A proline set in a helix, with an isoleucine on one side and a phenylalanine on the other, marks the site considered here on a HEAT repeat protein from Listeria fleischmannii. Its ring offers a small nonpolar surface, with acidic side chains close by.

The target sequence is: MLFRRKSFRSSRSRVSRGLNESDELVRIAAIEIIQEQKDLRQLTKIMELLKNDENELVRCFAGEAIGVLSENLIEFLEERIPFEVDSLALVGIYSSLYKLGRKEYLIPLLTLLKDDYHIMVIRTIIALKEILSLENQDLIFEAITRLKSQDLPVSINDALARCFPENHA

The binder is a nanobody, numbered sequentially along its chain, and it starts as: EVQLVESGGGLVQPGGSLRLSCAASDYISNTVYTGWYRQAPGKGREFVAAIFGGGSTNYADSVKGRFTISRDNSKNTVYLQMNSLRAEDTAVYYCAAQYIYSPGKRYWGQGTQVTVSS

A model of the two together, with the target as the first chain:
């Protein structure tokens, strides 16, 4: 009992401290653990990261996590859009708004596949795979097929092969 | 490309009102958001207000209750009604828009000066 309590509390403290580390990869890993475990107690800290983290990829992961961790933060996610200038955070914000029922954000998300910023395209491919459903598959597959027809960098082709390994017509 | 043109700025006394307009060359019904930003002398550009495609609105804390953003899709125009103006509202006001079919771009107007002075 006591030993298990210490181990459990220490693990959560380590994850929570990871959210404050100077290395953005450590902050991202912490967000991913919190999302995977659906640890709702960390939601306020995740929201703070979306608002204030200096790193756009951290903000992307924070935005994605909100759509998994909460059902009622649509207004909060929308309010962040005017503060993001062609940033990775928009991938996380749009995908989460879509997951929360705001289906009109699918088109802006799909539009990010056309971005010159290769990491934006890669994050968008991943987000589209995560939200793929019978309702949206025709539109997503059309966009993915169009992207696959282009001469693409290896990194984008690798993401496509991982997320959409088959031809969709 | 998309052009945004602001108008309605001017000189006004504290406590007065102004209405800014932003006319767009492309349909504002096709935006993720249209909004207003401002830049005071010696400061960075800051967010003021936004209206989203679905009609929801967001305001900076410093203007809540005094400013109202609205749009008229038939006139392709977004408005900022500014009431109870204060000296600290003095700035160049910029219209901005993000279109749903533009890959990640934010378009800016040239700005309109608002001066609140007694």
């Amino acid at each position: 009992m006591l030993f298990r309590r210490k181990s459990f509390r220490s693990s959560r403290s380590r994850v929570s401290r990871g959210l404050n580390e100077s290395d953005e990869l450590v902050r991202i890993a912490a967000i991913e653990i919190i999302q995977e475990q659906k640890d709702l107690r960390q939601l306020t800290k995740i929201m703070e990261l979306l608002k204030n983290d200096e790193n756009e990829l951290v903000r992307c992961f924070a935005g994605e996590a909100i759509g998994v961790l909460s059902e009622n933060l649509i207004e909060f996610l929308e309010e962040r859009i005017p503060f993001e200038v062609d940033s990775l955070a928009l991938v996380g914000i749009y995908s989460s708004l879509y997951k929360l029922g705001r289906k009109e954000y699918l088109i802006p998300l799909l539009t990010l596949l056309k971005d010159d910023y290769h990491i934006m395209v890669i994050r968008t491919i991943i987000a589209l795979k995560e939200i793929l459903s019978l309702e949206n598959q025709d539109l997503i597959f059309e966009a993915i097929t169009r992207l696959k027809s282009q001469d693409l960098p290896v990194s984008i082709n690798d993401a496509l092969a991982r997320c959409f390994p088959e031809n969709h017509a | 490309e998309v052009q945004l043109v602001e108008s309605g700025g001017g000189l006004v006394q504290p406590g007065g009102s102004l209405r800014l307009s932003c006319a767009a060359s492309d349909y504002i019904s096709n935006t993720v958001y249209t909004g207003w930003y401002r830049q005071a002398p010696g400061k960075g550009r800051e967010f003021v207000a936004a209206i989203f495609g679905g009609g929801s609105t967001n305001y900076a804390d410093s203007v809540k209750g005094r400013f109202t953003i609205s749009r008229d899709n038939s006139k392709n125009t977004v408005y900022l009604q500014m009431n109870s103006l204060r000296a600290e509202d003095t700035a160049v006001y910029y219209c901005a828009a993000q279109y749903i079919y533009s890959p990640g771009k934010r378009y800016w107007g040239q700005g309109t000066q608002v001066t609140v002075s007694s």

All structures and binding outcomes described here come from computation, not measurement.

At the start, binder Y33, F47 and F52 gather around that proline, target P82, while binder Y37 hydrogen-bonds to its backbone. CDR3 reaches across to target Y94, P108 and T111. Each mutant carries one or two swaps in the binder and is compared with the reference, the best design so far.

The first mutant is F52L/G54A, in CDR2. F52 rests against target E78, I81 and P82, and G54 grazes target R102. Predicted affinity falls steeply, and no reliable binding pose emerges. Leucine may be a poor substitute for a flat ring, or the added methyl may strain a glycine-rich turn.

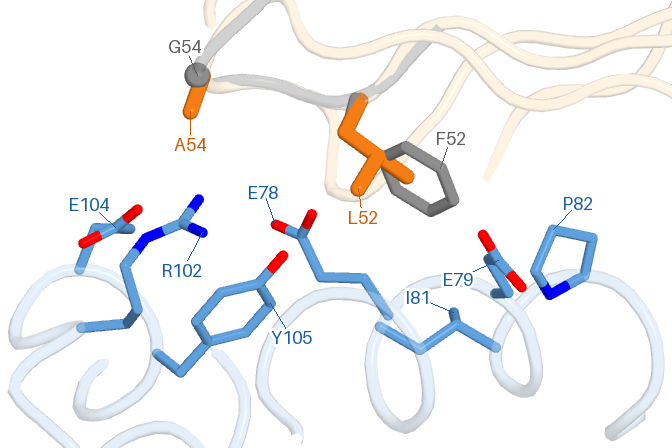
F52L/G54A laid onto the earlier pose, with old side chains gray, new ones orange, and target residues including E78, I81, P82 and R102 blue. Here and below, any dashes link polar atoms that lie close in one sampled model; the text goes by what most predictions agree on, which may be fewer bonds.

P103R replaces a CDR3 proline that lies against target T111. Predicted affinity rises, and this mutant becomes the reference. The arginine keeps the contact with T111, extends along target K114 and hydrogen-bonds to its backbone. Reach and hydrogen bonding probably explain the gain, since the two positive charges would not attract each other.

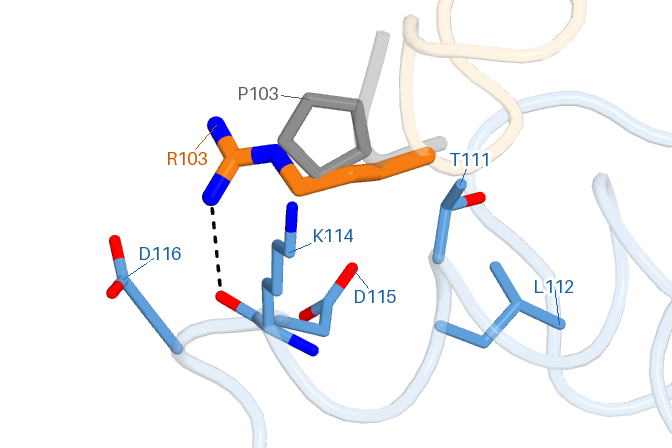
P103R beside target T111, K114 and D115.

F52I/G104E alters the ring over target E78, I81 and P82, along with a CDR3 glycine whose backbone hydrogen-bonds to that of target D86. The result is a large fall in predicted affinity, with no dependable pose. A branched isoleucine may fit poorly against the proline, and glutamate may be repelled by D86.

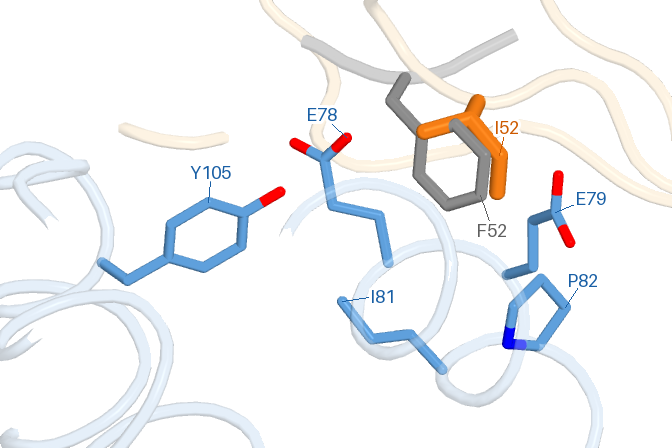
F52I with target E78, I81 and P82.

In Q98K/R103Y, both swaps lie in CDR3, where Q98 hydrogen-bonds to target Y94 and R103 engages target T111 and K114. Predicted affinity falls sharply, and the binder cannot be placed with confidence. Lysine cannot accept a hydrogen bond as glutamine can, and tyrosine lacks arginine's flexible reach, so either could be responsible.

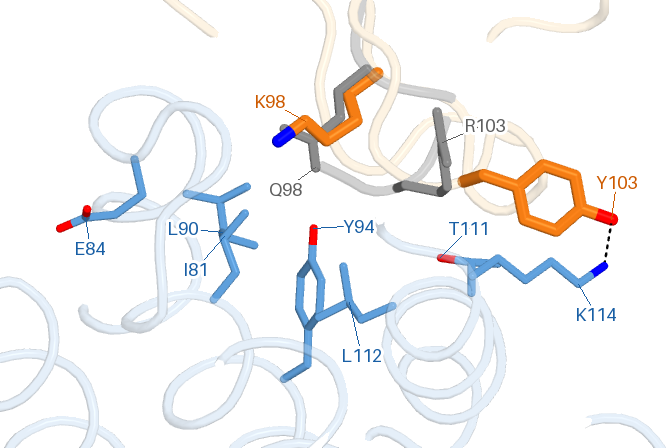
Q98K/R103Y among target L90, Y94, T111 and K114.

V32A/N58S shortens two side chains: V32 in CDR1, which touches target I81 and P108, and N58 in CDR2, which meets target E79. Predicted affinity falls far below the reference, leaving no trustworthy pose. The smaller residues plausibly leave gaps, though their separate costs are unknown.

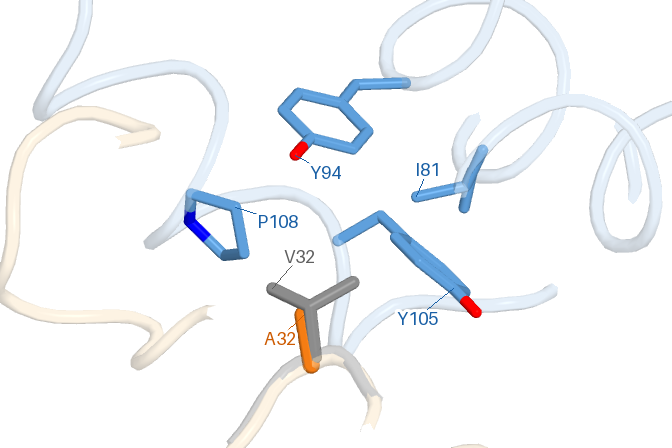
V32A laid onto the earlier pose, near target I81, Y94, Y105 and P108.

F52H/I100N makes two nonpolar positions polar. F52 covers target E78, I81 and P82, while I100 in CDR3 lies on target I107 and P108 and bonds through its backbone to target T111. Predicted affinity is about unchanged, and the reference stays. H52 still meets E78 and P82, whereas N100 only brushes its neighbors. This suggests that a flat ring serves at position 52 even when polar, and that close packing at 100 is dispensable.

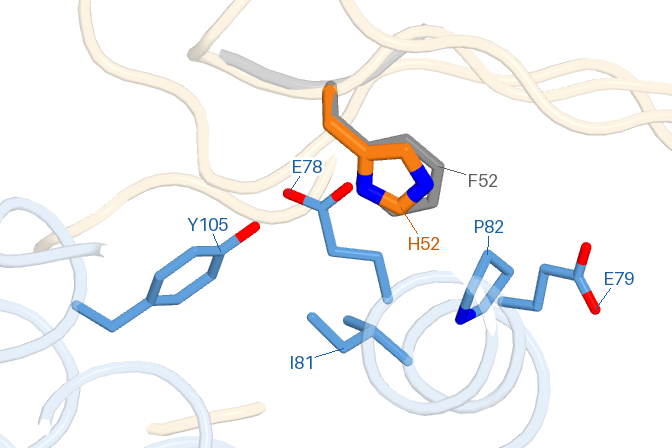
F52H with target E78, I81 and P82.

F52M/Q98V exchanges the same ring over target P82 for a flexible chain, and the glutamine bonded to target Y94 for a short nonpolar group. Predicted affinity falls heavily, and no convincing complex forms. Valine's side chain cannot make that hydrogen bond. Methionine joins leucine and isoleucine as nonaromatic residues that fare badly at 52, although each comes with a second swap.

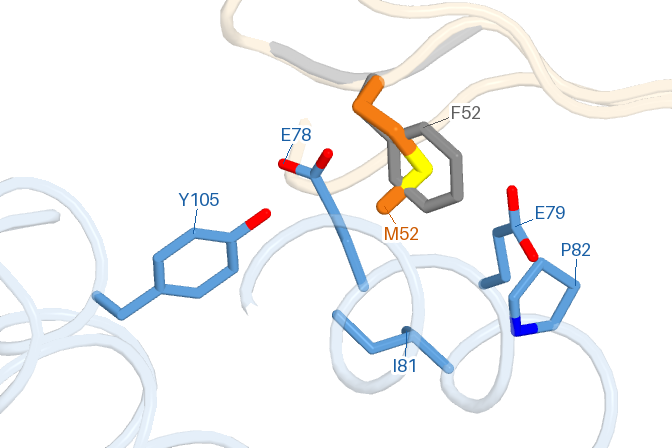
F52M laid onto the earlier pose, beside target E78, I81 and P82.

V32I adds a single carbon to the valine touching target I81 and P108. Predicted affinity falls a long way, and the pose becomes uncertain. No contacts are available to explain so large an effect.

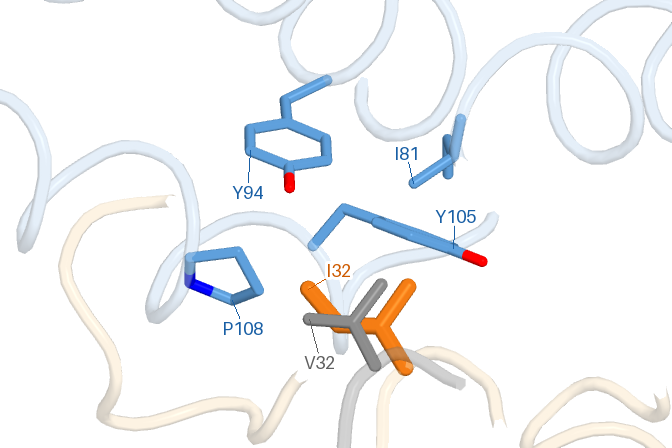
V32I among target I81, Y94, Y105 and P108.

V32I/N58F repeats that swap beside target I81 and P108 and also replaces the asparagine against target E79. Predicted affinity rises, and both swaps enter the reference. F58 spans target E79 and F83, and I32 adds target Y94 and Y105 to its contacts. Elsewhere, binder F52 loses target I81, and binder I100 loses target I107 and its bond to T111. Because this mutant differs from the previous one only by N58F, the phenylalanine accounts for the recovery, probably by extending the nonpolar contact onto F83.

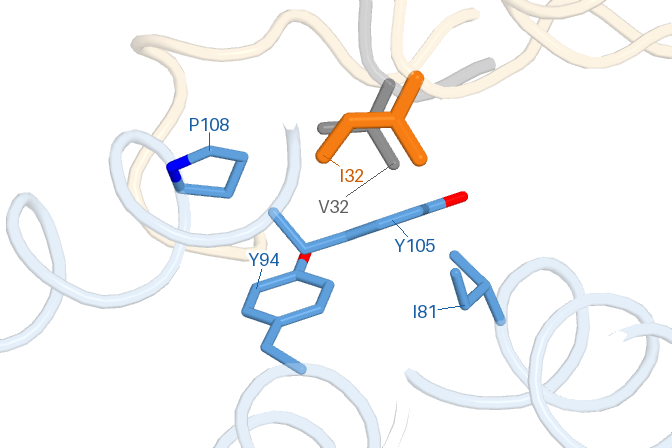
V32I in the double mutant, with target I81, Y94, Y105 and P108.

Y33I changes the CDR1 tyrosine lying over target I81 and P82. A steep fall in predicted affinity follows, without a reliable pose. Nonpolar character alone seems insufficient here, and the broad face of the ring is the likely missing feature.

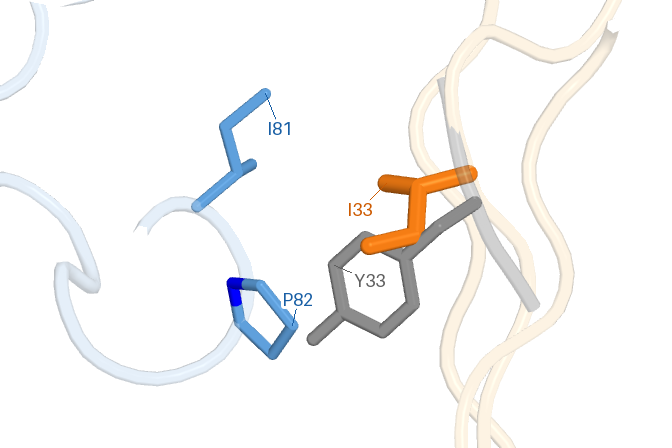
Y33I next to target I81 and P82.

I100T/G104E alters the isoleucine on target P108 and the glycine paired with the backbone of target D86. Predicted affinity falls markedly. The pose shifts, leaving T100 in only glancing contact and the new glutamate without a steady partner. Binder I32 parts from target I81 and Y94, and binder S56 loses its hydrogen bond to target E78. A side chain at 104 may disturb the backbone pairing, though this mutant cannot separate the two swaps.

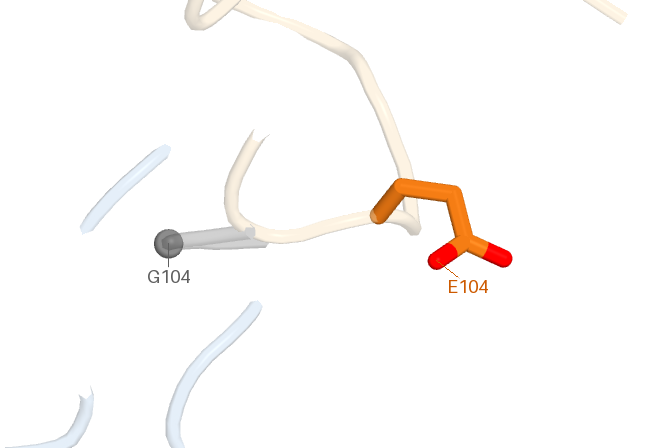
G104E, with the old binder laid onto the new pose and no target residue near enough to draw.

I32V/R106N restores valine where isoleucine touches target I81, Y94, Y105 and P108, and replaces a CDR3 arginine that leans on target V85 and bonds to the backbone of P82. Predicted affinity rises, making this the reference. V32 keeps I81 and P108, and N106 keeps V85 without the hydrogen bond. Binder I100 regains target I107, while binder K105 settles against target D86 and gains a salt bridge to target D115. The smaller residues may let CDR3 seat better, but neither swap can be credited alone.

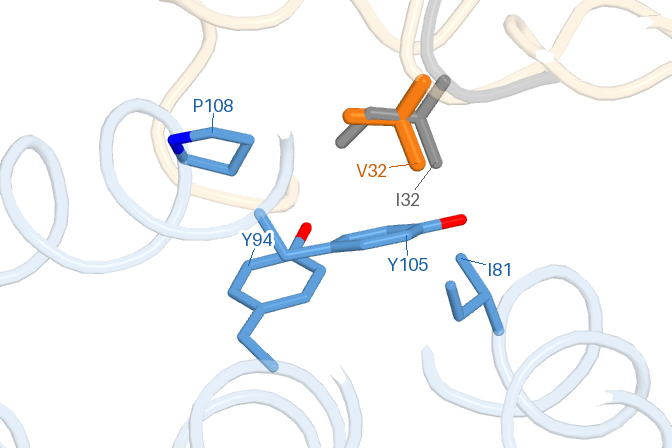
I32V among target I81, Y94, Y105 and P108.

Y33R/Y101Q removes two tyrosines, one covering target I81 and P82 and the other, in CDR3, just skimming target T111. Predicted affinity falls greatly, and no pose is well supported. Position 33 is the likelier cause, since a flexible, charged chain replaces a ring on a nonpolar patch.

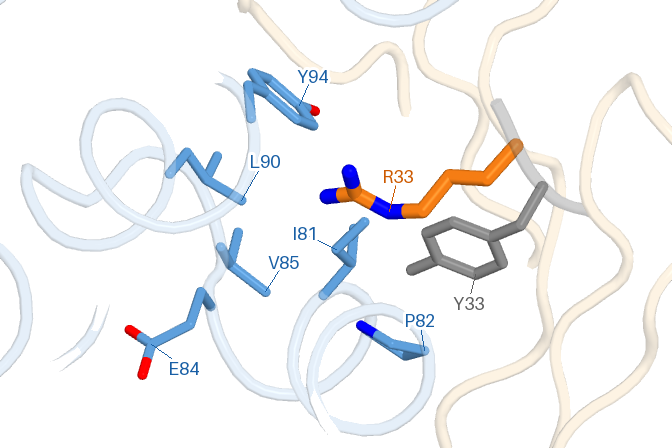
Y33R with target I81, P82, E84 and V85.

A50F/Q98N enlarges a CDR2 alanine that scarcely reaches target P82 and shortens the glutamine bonded to target Y94. There is a large fall in predicted affinity. F50 now meets P82, but binder F47 loses it, and N98 hardly reaches Y94. Binder K105 loses its salt bridges to target D86 and D115, although binder I100 regains its backbone bond to target T111. The new ring may merely displace an existing one, while the shorter amide seems unable to span its gap.

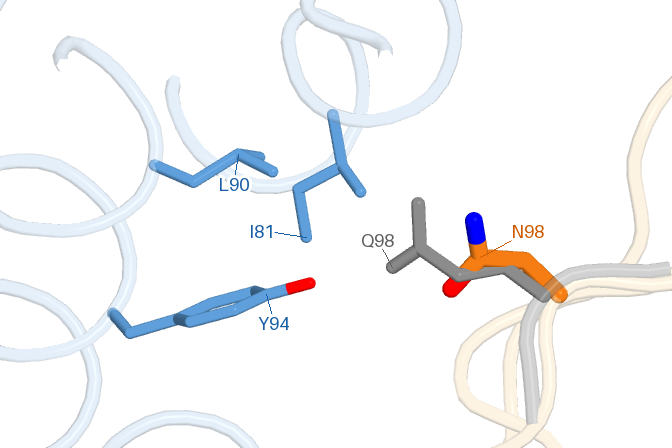
Q98N near target I81, L90 and Y94.

G104Y puts a large ring on the glycine that pairs with the backbone of target D86. Predicted affinity falls sharply. The backbone bond disappears, and the tyrosine finds no lasting contact. Binder F52 regains target I81, but along CDR3, R103 leaves target T111, K105 loses its salt bridge to D86, and N106 leaves target V85. Together with the G104E mutants, this suggests that the loop needs glycine's small size or backbone freedom.

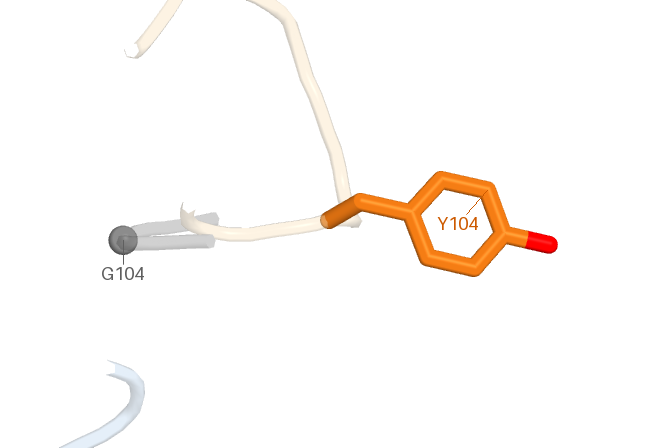
G104Y, with the old binder laid onto the new pose and no target residue within drawing range.

Y33F/R103K removes the hydroxyl from the ring on target I81 and P82 and substitutes lysine for the arginine on target T111 and K114. Predicted affinity holds roughly level, so the reference is retained. Both new residues preserve the packing, though the hydrogen bond to the K114 backbone is gone. The ring at 33 and the long chain at 103 therefore seem to matter more than the hydroxyl or that bond.

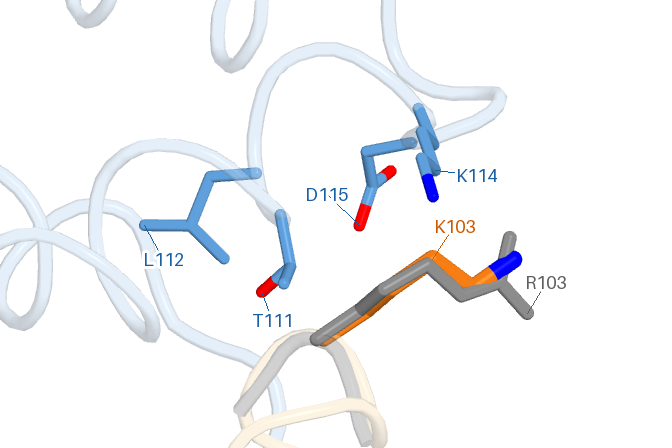
R103K beside target T111, K114 and D115.

Y33S/K105L replaces the ring over target I81 and P82 and the CDR3 lysine that bridges target D86 and D115. Predicted affinity falls steeply. S33 makes only faint contact with I81, and L105 touches D86 with no charge to offer. Binder N106 slips off target V85, while binder I100 recovers its backbone bond to target T111. Lost ring packing and lost charge pairing may both contribute.

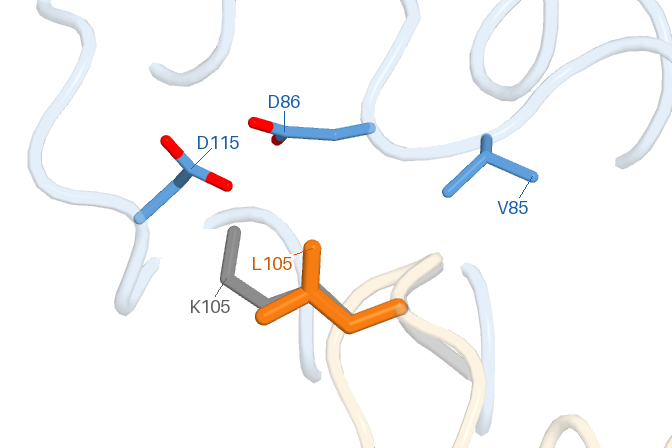
K105L with target V85, D86 and D115.

I100T, on its own, puts a smaller, polar residue in place of the isoleucine on target I107 and P108. Predicted affinity hardly moves, and the reference stands. T100 keeps only P108. This tolerance agrees with the I100N mutant and points to G104E as the likely liability in I100T/G104E, although the reference has changed since then.

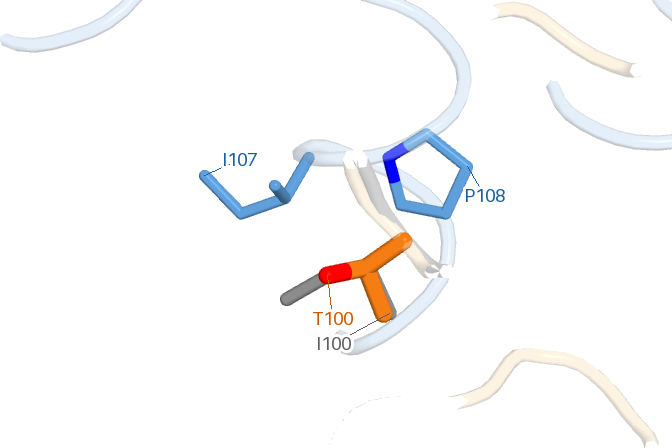
I100T next to target I107 and P108.

The best design overall is the one produced by I32V/R106N. It differs from the start by N58F/P103R/R106N, with a much higher predicted affinity and a confidently modelled interface.

Its sequence is: EVQLVESGGGLVQPGGSLRLSCAASDYISNTVYTGWYRQAPGKGREFVAAIFGGGSTFYADSVKGRFTISRDNSKNTVYLQMNSLRAEDTAVYYCAAQYIYSRGKNYWGQGTQVTVSS

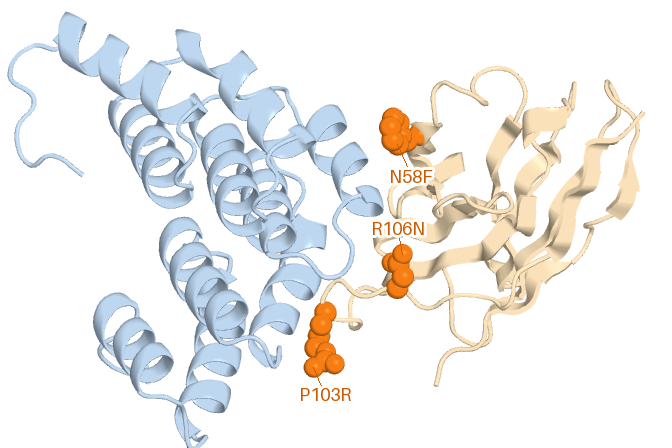
The whole final complex, with the target pale blue, the binder pale orange and side chains that differ from the start as orange spheres.

The predictions favor a binder that surrounds target I81, P82 and F83 with flat rings: tyrosine or phenylalanine at 33, phenylalanine or perhaps histidine at 52, and phenylalanine at 58, alongside framework F47. Valine suits position 32, where isoleucine depends on context. Glutamine at 98 supplies a hydrogen bond to target Y94, and the bonds from binder Y37 and S56 are present in the final design but untested by swaps.

Further along CDR3, they favor a long arginine or lysine at 103, glycine at 104 for backbone pairing with target D86, and lysine at 105 between target D86 and D115. Asparagine serves at 106, and position 100 tolerates smaller polar residues. The clearest things to avoid are a nonaromatic residue at 33 and a bulky or acidic one at 104. Paired swaps also argue against aliphatic chains at 52, extra bulk at 50, replacing Q98 and removing the charge at 105.